Substitutions in a minibinder against a YkgJ family cysteine cluster protein

The starting design was a helical minibinder of 64 residues, set against a YkgJ family cysteine cluster protein from Bacillota. All structures and binding outcomes described here came from computational prediction, and none was measured.

Target sequence: MKKKISKKLIYRMYDNAYKSFDRLTPLLFDCGELCNARCCKGKDGMYLFPYEEIFIGSHWENKITHIKNDIPLLICDGICQREHRPLSCRIFPLFPYIIDSKLKVDFDLRAKNICPLQFNDIAEIQIQKKFKRKVYRVFKKLIKNKDIYDFCSRISEEILFLEKFY

Starting binder sequence: QYEFRPDSTWEDLERDARAAIEELRRRGKLEEARLLEEFLERMEGTLDRLMIRAGYAIIQKFLA

Computed backbone of the complex, before any changes:
């Protein structure tokens, strides 16, 4: 039996990660006000990280679709309670890339047409440095779990391929 | 015409992208057509809706 992750450890990992973003957002104000919550209202869905489905369980039970056997996708109706936002939504528009076996937090290239912060079209708006550092610190801990590391690495390769088209 | 919809599938994107490839070639935009073919090969069968949306954005950009 290779899998040793208990439900209690899963809850602790994700509860700590979620709470890190309860009051911390990419901007000093709610970025949903800037873009009218486009990322939440687009109904594009967000991947759940490994084991995250167990943590968020019953609140979203009818909105989760499984992709490629191992990747659950959460599709919300465009309005969600902030306390129940999955981790991908909490860190959007950033992604915890694994590049050369190292964690590098940067803009998620899949979000190019959703979040204006990524294109710097509004030159005076910048992501708070403390937000980016918090994402780094949270994921530095999470990727100690091999499955989470491998997931981030796999998605990194897919996302970074988009550089050819930008 | 080439718009991402909430129910868009890979098959929808592939169909629309191949039509776009034919149009790009007709316009002489051969490099864009080649890049779009590479996208289809690399992302074949994806269920990642953000990636499907990116595909439609690429089509719209190339045909602009």
């Amino acid at each position: 039996m290779k899998k040793k992750i208990s439900k209690k450890l899963i809850y602790r990992m994700y509860d700590n990660a979620y709470k890190s973003f309860d009051r911390l957002t990419p901007l000093l104000f709610d970025c949903g006000e800037l873009c009218n919550a486009r990322c939440c209202k687009g109904k594009d869905g967000m991947y759940l990280f490994p084991y995250e489905e167990i943590f968020i369980g019953s609140h979203w039970e009818n909105k989760i679709t499984h992709i490629k056997n191992d990747i659950p996708l959460l599709i919300c109706d465009g309005i969600c309670q902030r306390e129940h936002r999955p981790l991908s939504c909490r860190i959007f528009p950033l992604f915890p890339y694994i590049i050369d076996s190292k964690l590098k937090v940067d803009f998620d290239l899949r979000a190019k047409n959703i979040c204006p912060l990524q294109f710097n079209d509004i030159a005076e708006i910048q992501i708070q440095k403390k937000f980016k550092r918090k994402v780094y610190r949270v994921f530095k801990k999470l990727i100690k779990n091999k499955d989470i590391y491998d997931f981030c690495s796999r998605i990194s390769e897919e996302i970074l391929f988009l550089e050819k088209f930008y | 015409q080439y718009e991402f919809r909430p129910d868009s599938t890979w098959e929808d994107l592939e169909r629309d992208a191949r039509a776009a490839i034919e149009e790009l070639r007709r316009r002489g935009k051969l490099e864009e057509a080649r890049l779009l073919e590479e996208f289809l090969e690399r992302m074949e069968g994806t269920l990642d809706r953000l990636m499907i949306r990116a595909g439609y954005a690429i089509i719209q950009k190339f045909l602009a």

The binder's second and third helices lay against the target's C-terminal helix. Binder L35, F39, I58 and F62 gathered around target F165, while E38, F39, R42 and M43 covered target F161. In the connecting loop, binder L47 touched target I67 and D48 formed a salt bridge with target R110. Just beyond, binder R49, L50 and R53 met the target loop containing D44.

1. With L36I/R49V in place, the binder was predicted to roughly match the running best, the starting design, which was retained. Binder position 36 only grazed target F165 with either side chain. At the start of the third helix, valine kept the arginine's contact with target D44 and added G45, suggesting that a positive charge there was dispensable in this pose.

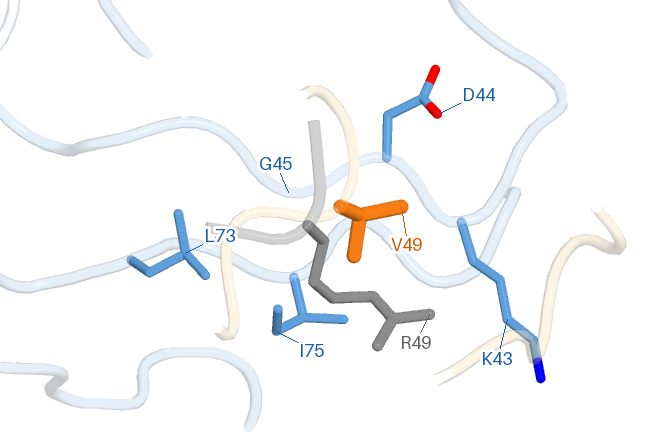
R49V beside target D44 and G45, with the old side chain gray, the new one orange and target residues blue. Throughout, dashed lines are the polar contacts of just the one model drawn; the text goes by what most predictions agree on, which may be fewer bonds.

2. The predicted binding call for F4K/R42F was no appreciable change, and neither substitution was kept. Lysine at binder position 4 turned a glancing contact with target D44 into a salt bridge. In the second helix, F42 still rested on target F161 and also reached E158. The added contacts brought no evident benefit.

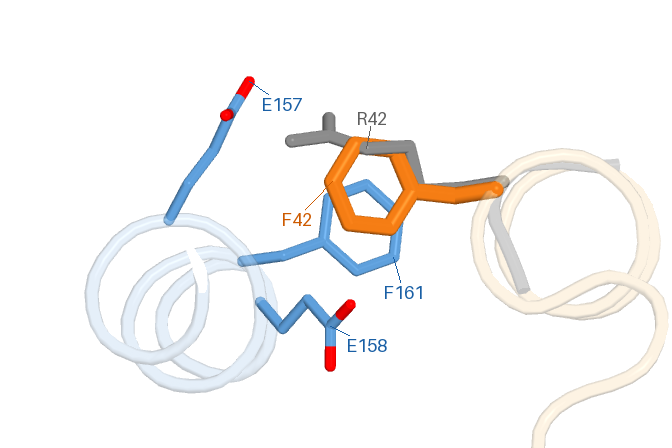
R42F with target E157, E158 and F161.

3. Edited by D48E/I58V, the binder was expected to bind less strongly than the running best. The longer acid in the binder's loop kept the salt bridge to target R110 but lost the hydrogen bond to target Y47. Binder V58 still touched target F165, with a smaller side chain. Either the altered polar geometry or the reduced packing could have been responsible.

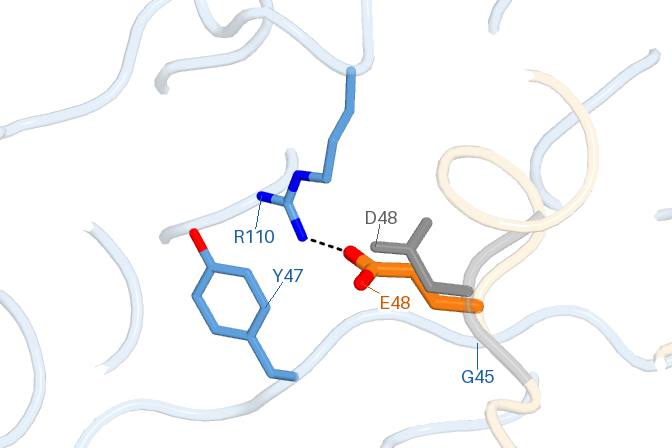
D48E with target G45, Y47 and R110, the old binder laid onto the new pose.

4. The F4R/K61R variant seemed, by prediction, to bind about as strongly as the running best, and was set aside. Binder R4 paired with target D44, as lysine had. Near the binder's C-terminus, R61 preserved the hydrogen bond to the backbone of target F165 and added packing on Y166. These peripheral charges, probably exposed to water, appeared to matter little.

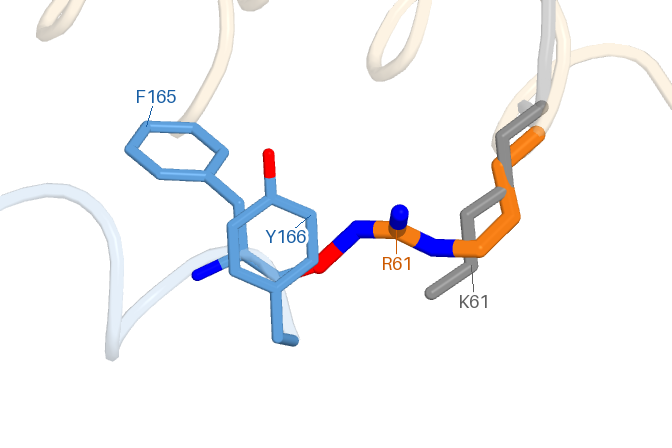
K61R with target F165 and Y166.

5. R42K/L47R gave a stronger predicted hit and became the running best. Binder K42 remained on target F161 and formed a salt bridge with E157, which the arginine had not done. Binder R47 touched target I67, as leucine had. The new charge pair offered a plausible explanation, although the two substitutions were not separated.

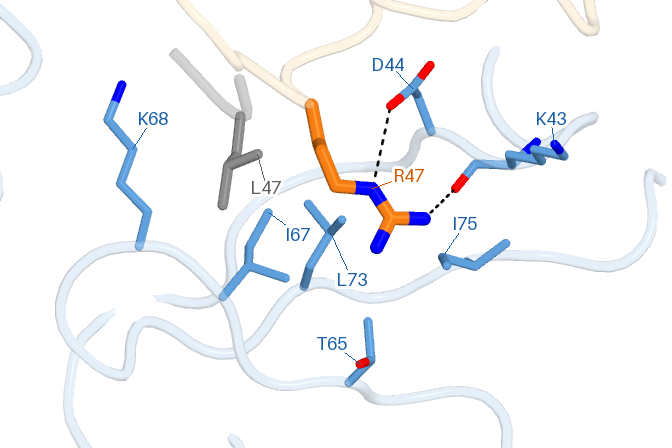
L47R with target K43, D44, T65, I67 and L73.

6. With E38Q/D48Y in place, the binder was predicted to fall far below the running best. Binder E38 had formed a salt bridge with target K164, and D48 another with target R110. Both charges were removed, and a bulky ring entered the binder's loop. No reliable pose emerged, so the new contacts could not be interpreted.

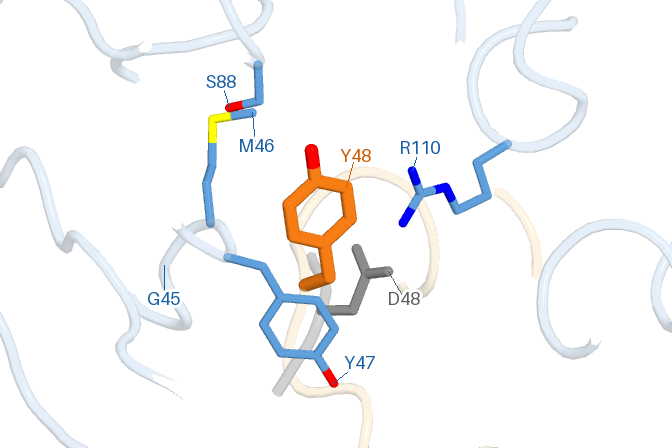
D48Y with target M46, Y47 and R110.

7. The computed call for K42D/A57E was a large loss. Binder D42 still touched target F161, but the salt bridge was gone and an acid now stood near target E157, where repulsion was likely. In the third helix, E57 gained a hydrogen bond to target N113, yet binder M51 lost contact with target E158. The larger side chain at 57 may also have disturbed the fit.

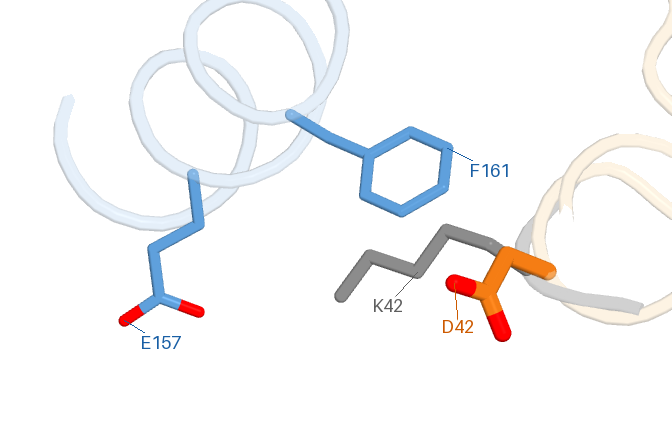
K42D with target E157 and F161.

8. Carrying L35Y/F39Y, the binder was expected to bind far less strongly. Binder Y35 still met target F165, and Y39 met F161, L162 and F165, while binder E38 lost its packing on F161. The contacts changed too little to explain the result, though burying a hydroxyl in this hydrophobic patch could have been costly.

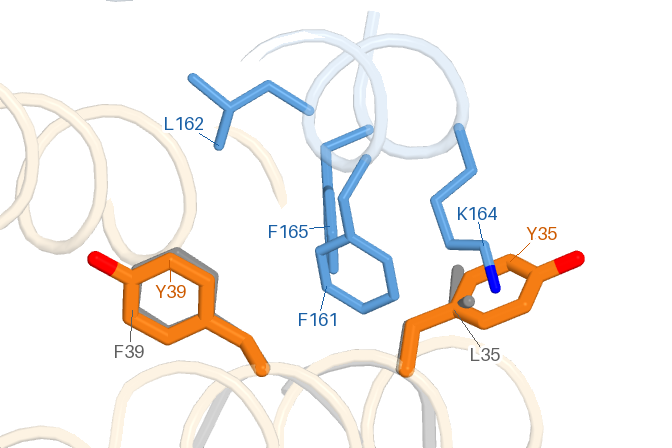
L35Y and F39Y with target F161, L162, K164 and F165.

9. The L50Q/A57G variant seemed to bind less strongly in the prediction. Binder Q50 stayed against target R110 but exchanged M46 for I114. Glycine at 57 gave up the contact with target N113, and binder F39 lost target F161. Since glycine tends to destabilize helices, a looser third helix was one possible cause.

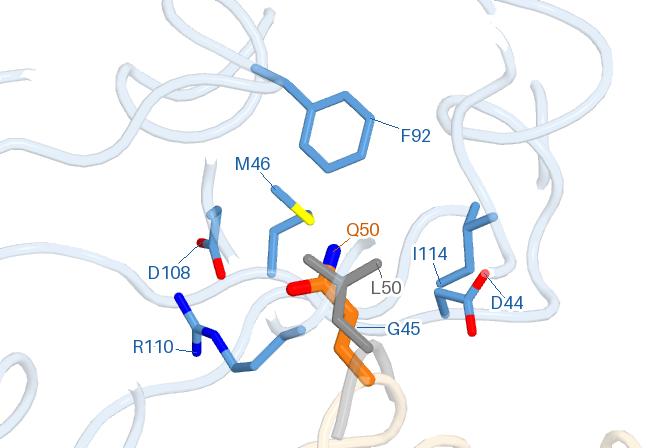
L50Q with target M46, F92, R110 and I114.

10. M43F/F62L was a stronger predicted hit and was carried forward as the running best. Binder F43 occupied the methionine's place against target E158 and F161, and L62 remained on target F165. Binder L50 gained target F92, and K61 traded its backbone hydrogen bond for packing on target F165 and Y166. Despite the loss of the salt bridge from binder E38 to target K164, the ring at 43 and smaller residue at 62 may together have seated the helices better.

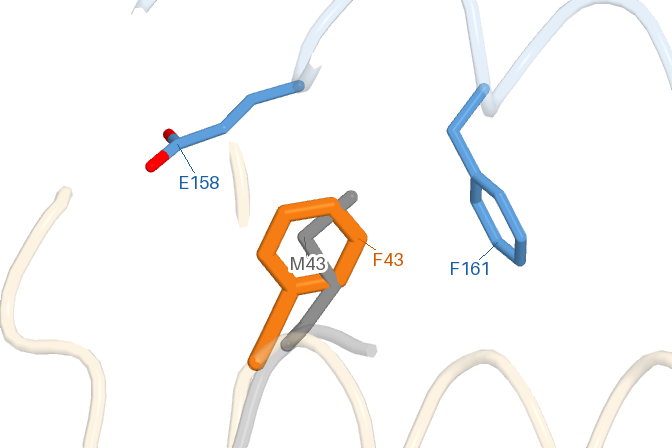
M43F with target E158 and F161.

11. With S8K/L35M in place, the binder appeared to equal the running best in predicted binding, and was not adopted. Binder position 8 barely reached target D44 before or after. M35 lay against target K164 and F165 just as leucine had, suggesting that this site tolerated a flexible hydrophobic replacement.

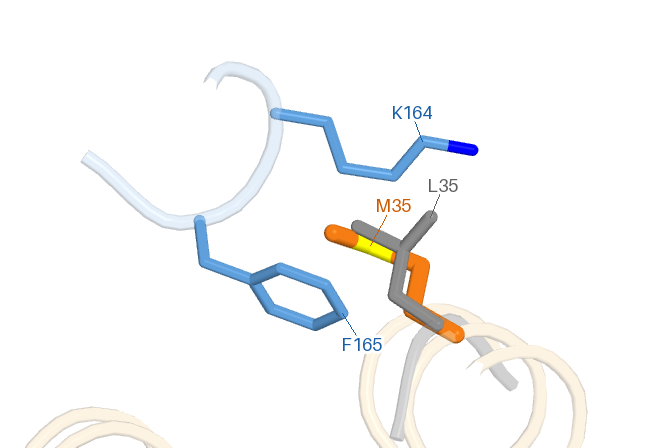
L35M with target K164 and F165.

12. The predicted call for F39I/R53V was a large loss. Binder I39 retained target F165 but no longer reached F161 or L162. V53 stayed on target I114 without the arginine's hydrogen bond to the backbone of target R38, and binder K42 lost its salt bridge. Isoleucine was probably too short to span the patch that phenylalanine had covered.

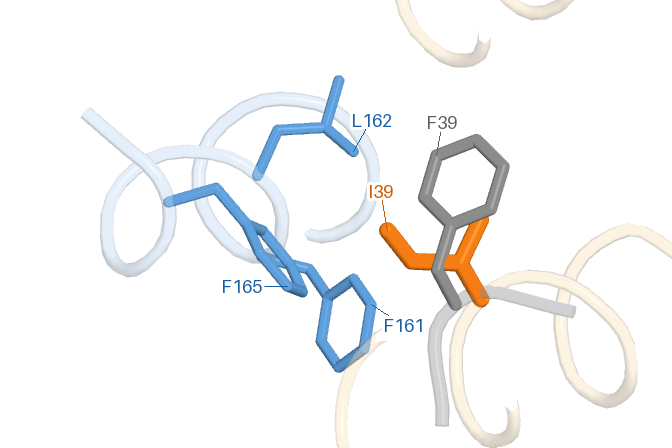
F39I with target F161, L162 and F165.

13. Edited by L50Q/R53I, the binder was expected to bind about as strongly as the running best, which stood. Binder Q50 lost target M46 and F92. I53 kept target I114, while binder R49 took over hydrogen bonding to the backbone of target R38. This tolerance pointed, indirectly, to A57G in step 9 and F39I in step 12 as the likelier liabilities.

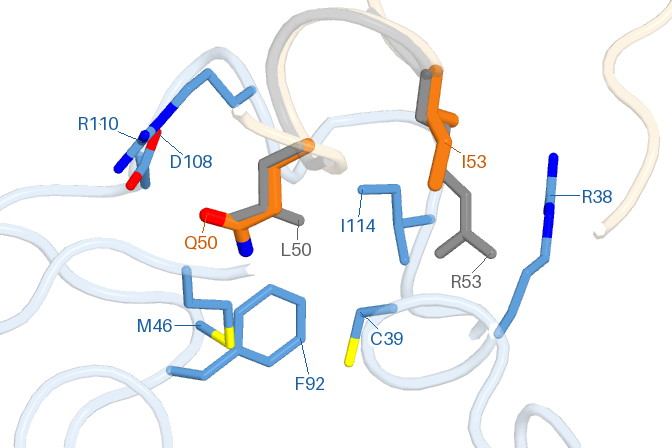
L50Q and R53I with target R38, M46, F92, R110 and I114.

14. The K42R/L50I variant seemed to bind less strongly in the model. Restoring arginine at binder position 42 removed the salt bridge to target E157, consistent with step 5. Binder I50 exchanged target F92 for D44 and I114. Binder R47, which by this stage engaged target D44 and G45, lost both interactions, so a shifted loop may also have contributed.

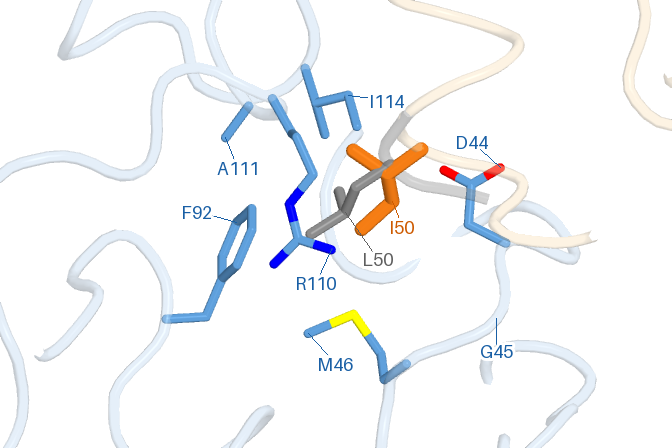
L50I with target D44, M46, F92, R110 and I114.

15. P6S/L35Y gave a weaker predicted hit. Binder P6 had rested on target K41, whereas serine only brushed that loop. Y35 kept target K164 and F165, but binder E38 again lost target F161, as in step 8. Tyrosine may have crowded its neighbor, and removing proline may have loosened the binder's N-terminal loop.

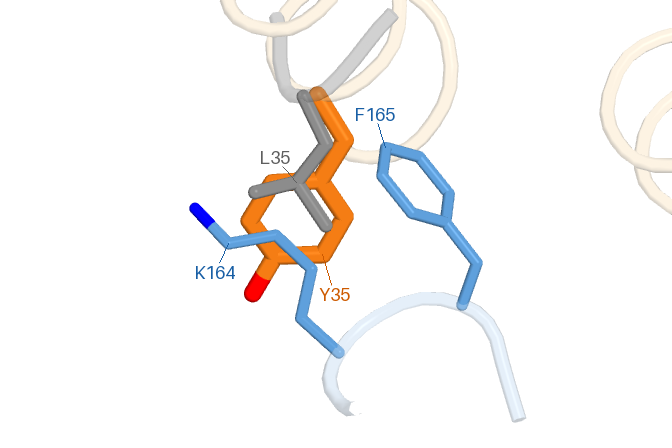
L35Y with target K164 and F165.

16. With P6G/F43W in place, the binder was predicted to underperform the running best by a wide margin. Binder G6 lost target K41. W43 still contacted target E158 and F161, but binder K42 lost its salt bridge and R49 changed its backbone partners on the target. An oversized ring, a more flexible loop, or both could have displaced the binder.

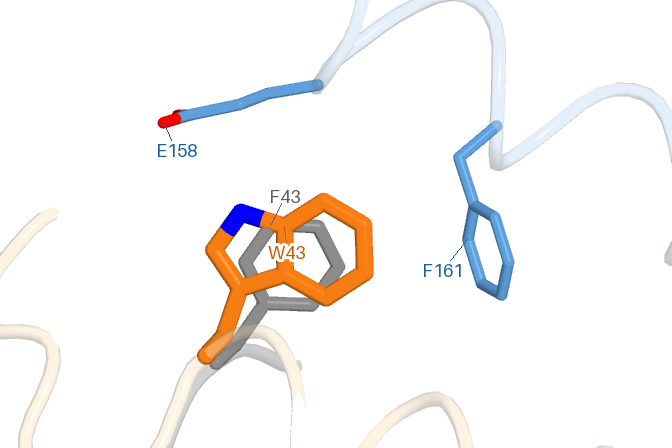
F43W with target E158 and F161.

17. The computed call for T9F/L50K was a loss. Binder F9 made no persistent contact where threonine had grazed target K43 and D44. Binder K50 hydrogen-bonded to the backbone of target G45 but left M46, and its charge lay near target R110. As with isoleucine at 50, binder R47 lost target D44 and G45, suggesting a similar disturbance of the loop.

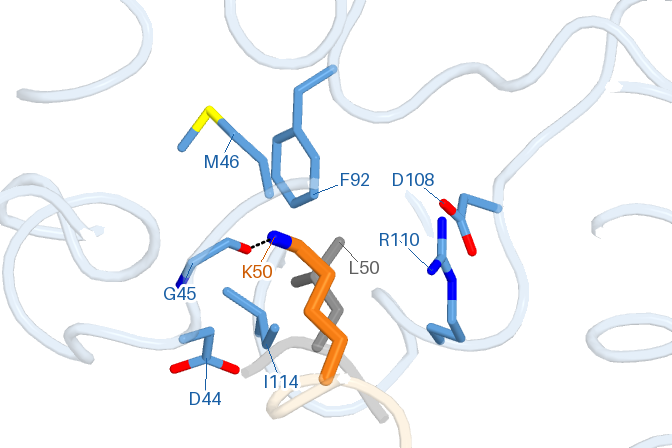
L50K with target D44, G45, M46, F92 and R110.

18. Carrying L35I/F39Q, the binder was expected to bind far less strongly. Binder L35 had touched target K164 and F165, and F39 had spanned F161, L162 and F165. The variant had no dependable pose. A polar amide was presumably a poor replacement for the ring, in keeping with steps 8 and 12, though isoleucine's share was unknown.

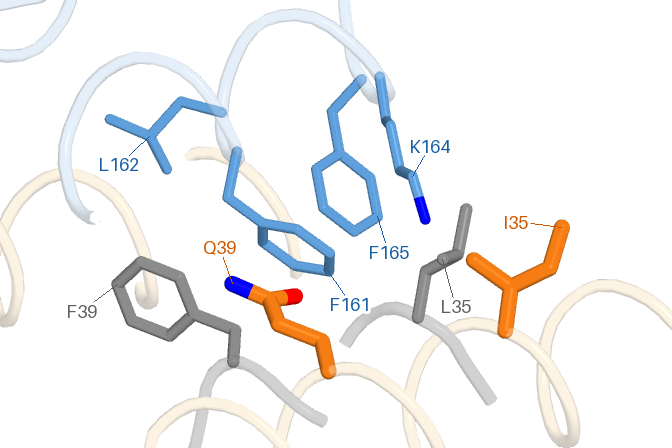
L35I and F39Q with target F161, L162, K164 and F165.

19. The D12T/R53K variant seemed, by prediction, to bind more strongly and became the running best. Position 12, in the binder's first helix, had no lasting target contact in either form. Binder K53 kept target I114 and hydrogen-bonded to the backbone of target C39 and K41 as well as R38, while binder R49 shifted onto target C40. Lysine's compact ammonium group probably suited these clustered carbonyls, although an indirect effect of D12T could not be excluded.

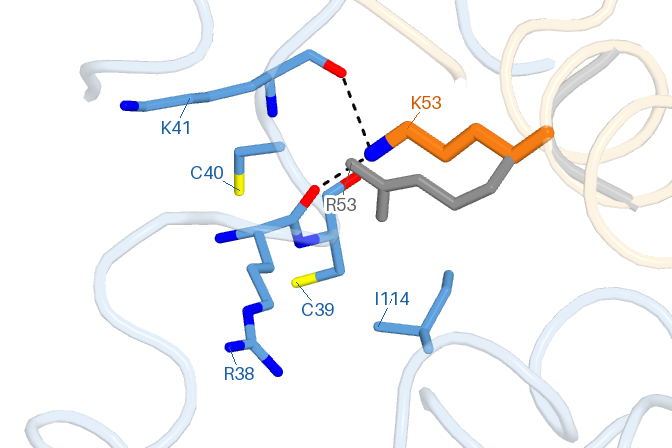
R53K with target R38, C39, C40, K41 and I114.

The best design overall combined R42K/L47R, M43F/F62L and D12T/R53K. It was predicted to bind far better than the start, with a confidently modelled interface.

Final binder sequence: QYEFRPDSTWETLERDARAAIEELRRRGKLEEARLLEEFLEKFEGTRDRLMIKAGYAIIQKLLA

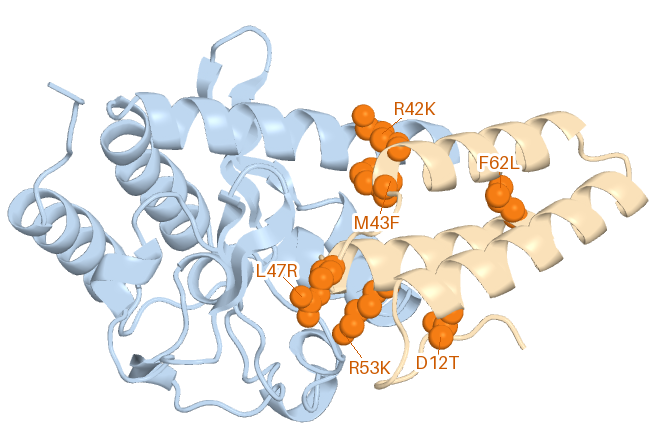
The final complex, with the target pale blue, the binder pale orange and side chains that differ from the start as orange spheres.

The predictions favored close hydrophobic coverage of target F161, L162 and F165. Binder F39 spanned this patch, supported by phenylalanine at 43, leucine or methionine at 35, isoleucine at 58 and leucine at 62. Lysine was favored at binder position 42, although its salt bridge to target E157 was absent from the final model and only its packing on F161 remained.

Elsewhere, the predictions favored polar complementarity: binder D48 against target R110, R47 against target D44, and R49 and K53 donating hydrogen bonds to the target backbone between R38 and D44. Binder L50 sat against target M46, F92 and R110, small A57 against target N113, and P6 beside target K43.

Because substitutions came in pairs, the features to avoid remained inferences. Predicted losses accompanied every replacement tried at binder positions 6, 39, 48 and 57, as well as tyrosine at 35, aspartate at 42, tryptophan at 43, and isoleucine or lysine at 50. Extra salt bridges from binder position 4 brought no predicted advantage.